Client: What surface does this minibinder cover on its target, a conserved domain protein from Streptococcus?

Target: MPYKNILRDKTRSERRVTWGNVEKDCYQAEAKFSENTDFELATIVLTGDKRQVRVRFPFSHFYQIIDRNLASVIWDTPVNPSKGAEYPLYRIENSFLIEQIVHNAGGVLYKQELEHYRVLTNNLLIDIILYEGQSGDIQIEEVVKNEVG

Starting binder: HRRRRGRRLGLLIIIAGGKVRVRITDVEVVRPYRDADDYLEALADAIRAAREELLEEEGEVTEEEERFIEFAIRKGLWLAELLRAALEEMRRRR

Computed backbone of the complex, before any changes:
Amino acid sequence: MPYKNILRDKTRSERRVTWGNVEKDCYQAEAKFSENTDFELATIVLTGDKRQVRVRFPFSHFYQIIDRNLASVIWDTPVNPSKGAEYPLYRIENSFLIEQIVHNAGGVLYKQELEHYRVLTNNLLIDIILYEGQSGDIQIEEVVKNEVG
Amino acid sequence: HRRRRGRRLGLLIIIAGGKVRVRITDVEVVRPYRDADDYLEALADAIRAAREELLEEEGEVTEEEERFIEFAIRKGLWLAELLRAALEEMRRRR
């Protein structure tokens, strides 16, 4: 019997919307955070079989990075049983995580104009919460491995 | 003069690679874990340690920072509860 995700009832109305216009691949993710800059950036490096994608996010008040296998039990996301190529970059509409952030913050931290970005890879699930309008500051660079050489 | 610290209200939680890493504003705590039961304790310990360190700076904490710290604590504890439930589900399915 497949696992029942423990948040399935609460996340049923979520929609994953692709963005970023990159190619799917068998990505492994590494997250790097800037220590010293006018902008605190999360740089997510996605390393696949054929390419590397670097995604730089603007400063976020909330980052959550959880091992993919553990995350698949919590969220309605399979363990990746095919181990095949997956599209990695999503925005989550009707986000349960945003609902929890707004609820737990008592309304004083953030406006309700939050956006939820998710990076889905073979090893990690990464959640990044941004204010609306910050999406224009996200930078994506894709490099085909044979050209790096 | 730089208000970078006061404007960098952030919560980072990483549970991967045998480590729990929690950063609340400018305080970061890392705790290792070896198995599934360890990461629950590691997360709780990291949250508590971060809170204790932030409270030592209480005299210089703004109201906005205080509210964010309380939010971060509640969010961390909520995640720990979810992880406990995930572990129970995984064990039940074995």

Consultant: It covers an exposed strand edge and a neighbouring, largely hydrophobic helical face. The binder's first strand pairs with target H61 through D67, while its second helix lies across target F62, L70, V73 and I101. All structures and binding changes here are computed predictions, not laboratory measurements.

Client: Does R67->L + K75->G, in the second helix, render the binder less effective?

Consultant: No, it is predicted to be about equally effective. Position 67 gives up a marginal contact with target V108, and glycine loses the lysine's packing on target F62, suggesting neither original side chain contributes much. The start remains the baseline, the best design so far.

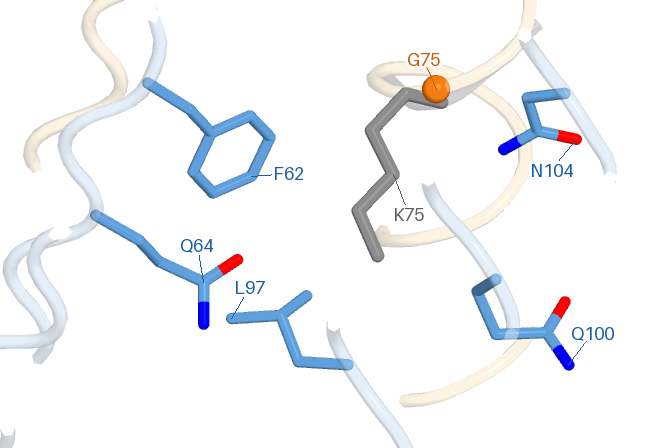
K75->G near target F62 and N104, with the old side chain gray, the new residue orange and target residues blue. Only one of the repeated predictions is pictured each time, with dashes for its possible hydrogen bonds; a bond that most other predictions lack is treated as absent in the text.

Client: Is I14->V a gain-of-affinity edit?

Consultant: Yes, predicted affinity improves, and this variant becomes the baseline. Both side chains pack from the first strand against target I65. Valine keeps the branched shape that suits strands, but the contacts don't explain its advantage.

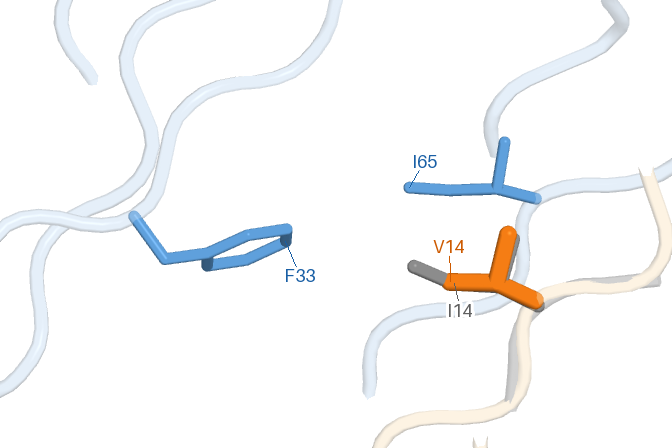
I14->V beside target F33 and I65.

Client: In the model, does I13->S tighten or loosen the complex?

Consultant: It loosens the modelled complex greatly. Backbone hydrogen bonds to target Y63 and I65 persist, but the binder shifts and its R8 leaves target F39. Serine may support the strand less well in this setting.

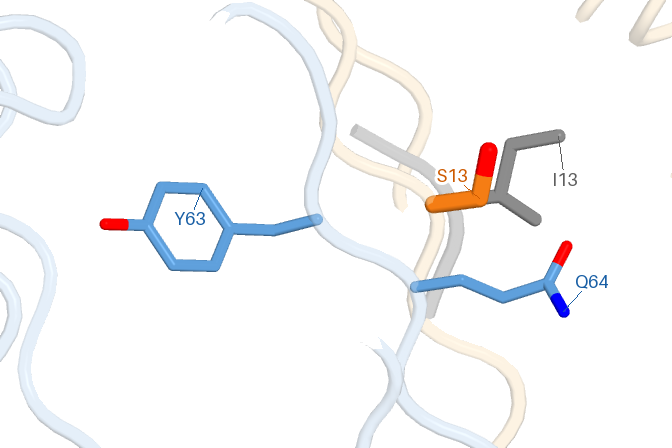
I13->S beside target Y63 and Q64.

Client: Is the L9->F + R67->V variant a poorer binder than the baseline?

Consultant: Yes, it is predicted to be far poorer. Loop position 9 trades a hydrogen bond with target H61 for packing, while the valine settles against target A105 and V108. The binder moves, so the added hydrophobic contacts may come at the expense of overall fit.

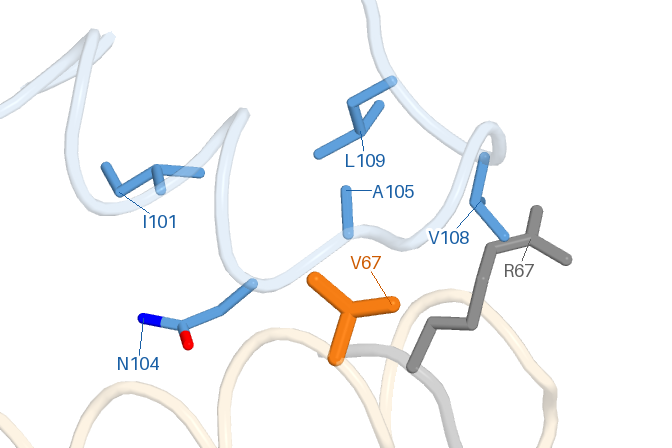
R67->V near target A105 and V108, with the old binder overlaid on the new pose.

Client: Does L79->N + L82->V + M90->R make the binder less effective?

Consultant: Yes, much less, by prediction. Along the second helix, asparagine hydrogen-bonds to target Q64 and valine touches target I74 as well as L7, but arginine loses methionine's packing on target Y3 and V73. The binder shifts; polar residues may suit this greasy stretch poorly.

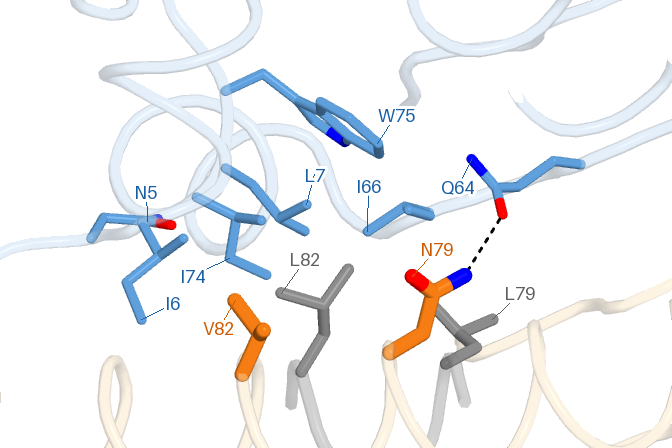
L82->V and L79->N near target L7, Q64 and I74.

Client: Does I13->V + R67->M + M90->Y bring a gain in affinity?

Consultant: No, computed affinity drops sharply. Position 13 keeps its backbone pairing, but neither 67 nor 90 holds a lasting target contact. Losing methionine's flexible fit against target Y3 and V73 is again a possible cause, though it isn't isolated.

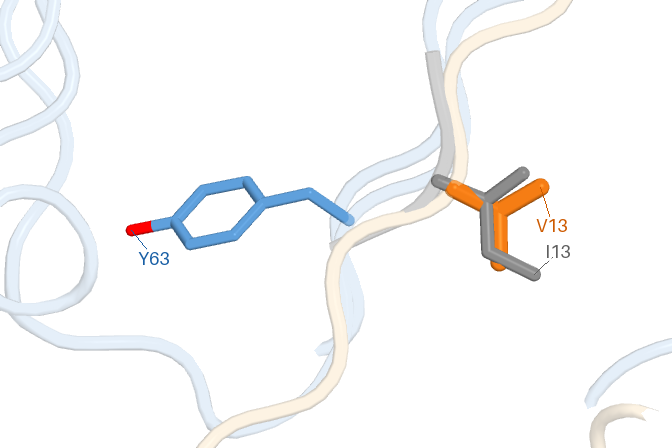
I13->V beside target Y63.

Client: Does I15->R + L83->V + A86->Y tighten or loosen the complex?

Consultant: It loosens the modelled complex considerably. Position 15 loses its backbone bonds to target I65 and D67, and pairing frays further along as the binder shifts. On the helix, valine keeps target L70 but loses I74, while tyrosine adds target Y3. The disrupted strand probably matters, though any of these edits could contribute.

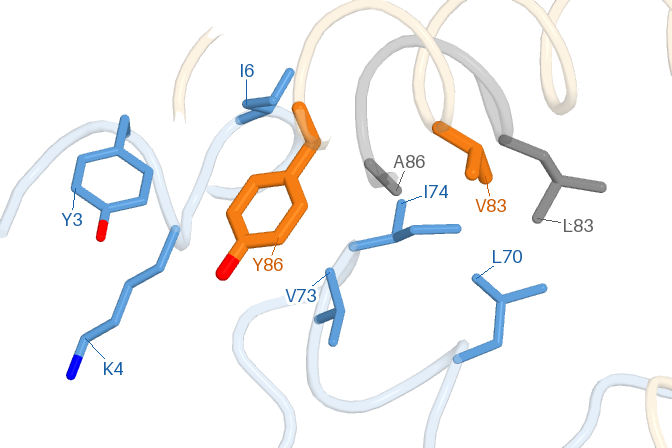
A86->Y and L83->V near target Y3, L70, V73 and I74.

Client: Is L9->E + I13->W + A86->Y a poorer binder than the baseline?

Consultant: Yes, far poorer in the prediction. The original residues bond to the target's strand edge or rest on its V73. This variant cannot be placed reliably, so there are no new contacts to interpret.

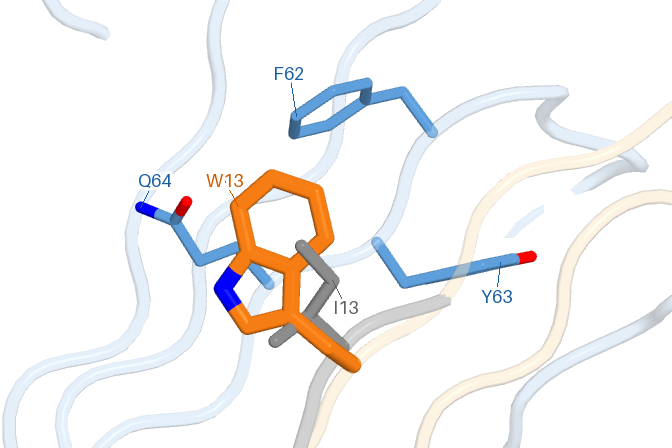
I13->W with target F62, Y63 and Q64.

Client: Does E66->R + K75->F render the binder less effective?

Consultant: No, it is predicted to be far more effective, and both edits join the baseline. Where lysine packs only on target F62, phenylalanine reaches target F62, L97 and I101. An aromatic ring filling this hydrophobic patch is the likely reason, since position 66 has no stable target contact before or after, but the edits aren't tested separately.

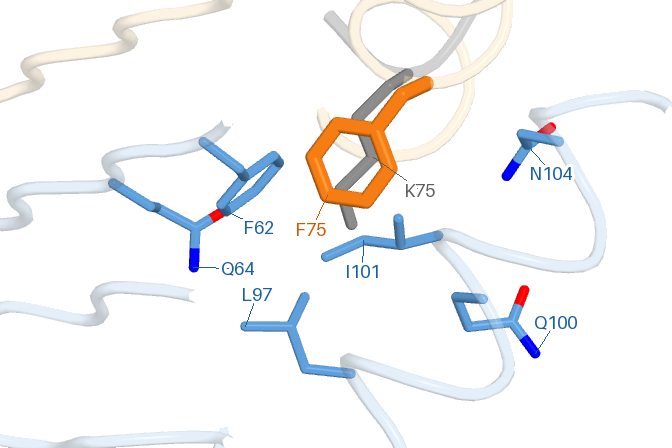
K75->F among target F62, L97 and I101.

Client: Is G6->N a gain-of-affinity edit?

Consultant: No, predicted affinity is essentially unchanged, so glycine stays. This previously uninvolved loop position now grazes target F59 and H61, while binder R8 loses its packing on that same F59, perhaps an even trade.

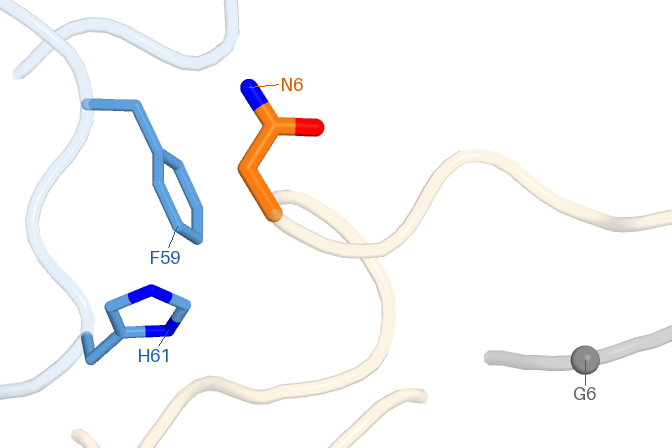
G6->N near target F59 and H61, with the old binder overlaid on the new pose.

Client: Does I13->L + A85->R tighten or loosen the complex?

Consultant: Neither; the modelled complex is about as tight, and the baseline stands. Leucine preserves the strand pairing. Arginine turns a faint touch on target I6 into packing and a hydrogen bond to its backbone, without evident net benefit.

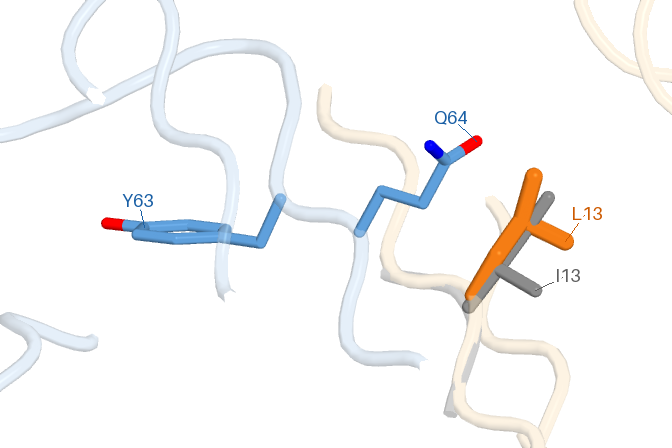
I13->L beside target Y63 and Q64.

Client: Is G10->F + L12->F + F75->L a poorer binder than the baseline?

Consultant: Yes, it is expected to be much poorer. On the strand, the ring at 10 packs on target F59 and H61, and that at 12 adds target I65. Leucine at 75 keeps target F62 and I101 but exchanges L97 for Q100. It may fill the patch less well, or the strand may tolerate bulk badly.

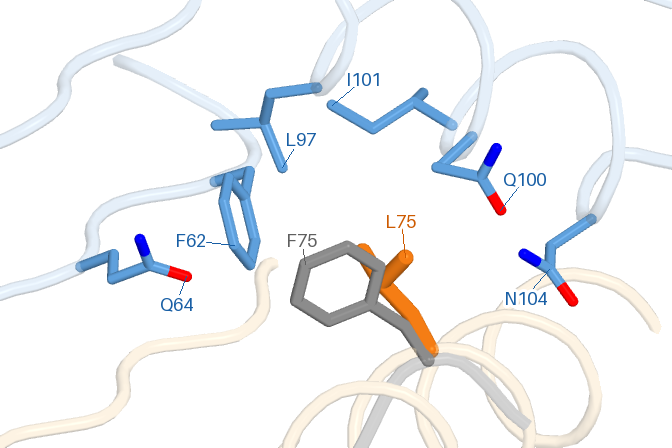
F75->L among target F62, L97, Q100 and I101.

Client: Does T25->N make the binder less effective?

Consultant: No, predicted binding is about the same, and the edit is not kept. Neither residue at this loop position engages the target steadily.

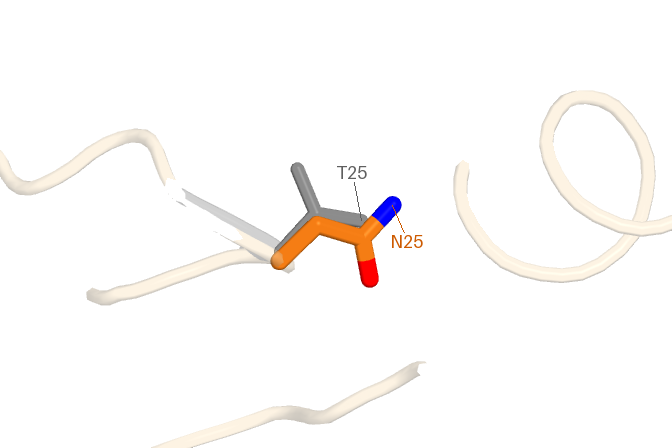
T25->N, with no target residue close enough to draw.

Client: Does I13->S + A50->F + R93->A bring a gain in affinity?

Consultant: Yes, predicted affinity improves, and all three enter the baseline. Alanine at the second helix's end keeps target Y3 and adds packing and a backbone hydrogen bond with target M1, perhaps because a small residue allows a closer approach. Position 50, in the first helix, stays off the interface, and serine retains the backbone bonds to target Y63 and I65. The contacts don't explain why serine, so damaging alone on an earlier baseline, is tolerated here, and no single edit can take the credit.

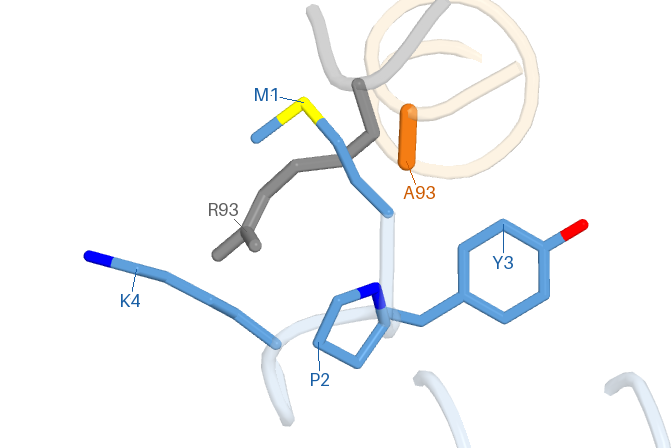
R93->A near target M1 and Y3.

Client: Is F71->V + F75->S + L83->F a poorer binder than the baseline?

Consultant: Yes, a far poorer one by prediction. Binder F71 touches target F62, I101, N104, A105, L109 and Y110, whereas valine keeps only A105. Serine at 75 replaces hydrophobic packing with a hydrogen bond to target N104, and position 83 stays on target L70. Removing both rings probably leaves the patch underfilled.

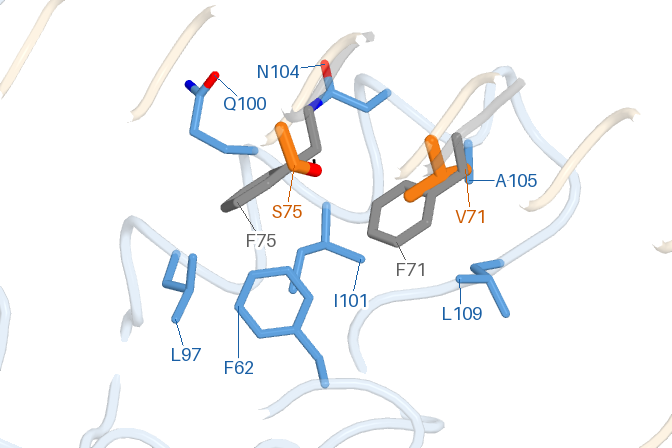
F71->V and F75->S near target F62, I101, N104 and A105.

Client: Which design is best overall?

Consultant: The one carrying I13->S + I14->V + A50->F + E66->R + K75->F + R93->A, predicted to bind far better than the start, with a confidently modelled interface.

Its sequence: HRRRRGRRLGLLSVIAGGKVRVRITDVEVVRPYRDADDYLEALADAIRAFREELLEEEGEVTEEERRFIEFAIRFGLWLAELLRAALEEMRRAR

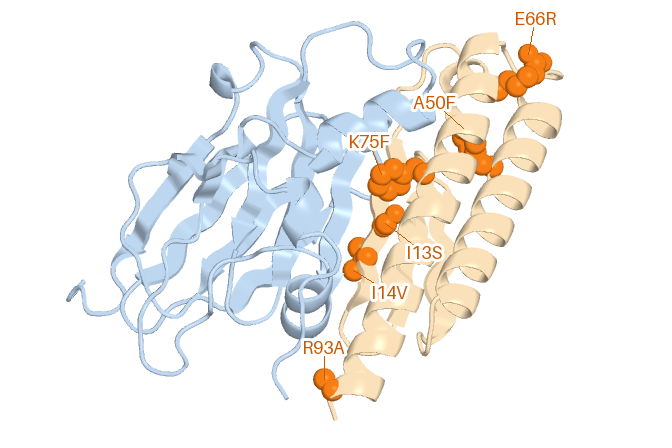
The whole final complex, with the target pale blue, the binder pale orange and side chains that differ from the start as orange spheres.

Client: What does this target want from a binder?

Consultant: The predictions favor a strand whose positions 11, 13 and 15 pair through the backbone with target H61 through D67, with valine at 14 against target I65. On the second helix, they favor phenylalanines at 71 and 75 over the patch around target F62 and I101. The best design also keeps tryptophan at 78 on target F96, leucines at 82 and 83 on target L7 and L70, methionine at 90 on target Y3 and V73, and a small residue at 93 beside target M1.

They disfavor variants that shrink those phenylalanines, replace the methionine or disturb the strand pairing, though that evidence comes from combined edits. Binder position 13 needs care because its tolerance appears to depend on context, and extra contacts alone do not ensure better predicted binding.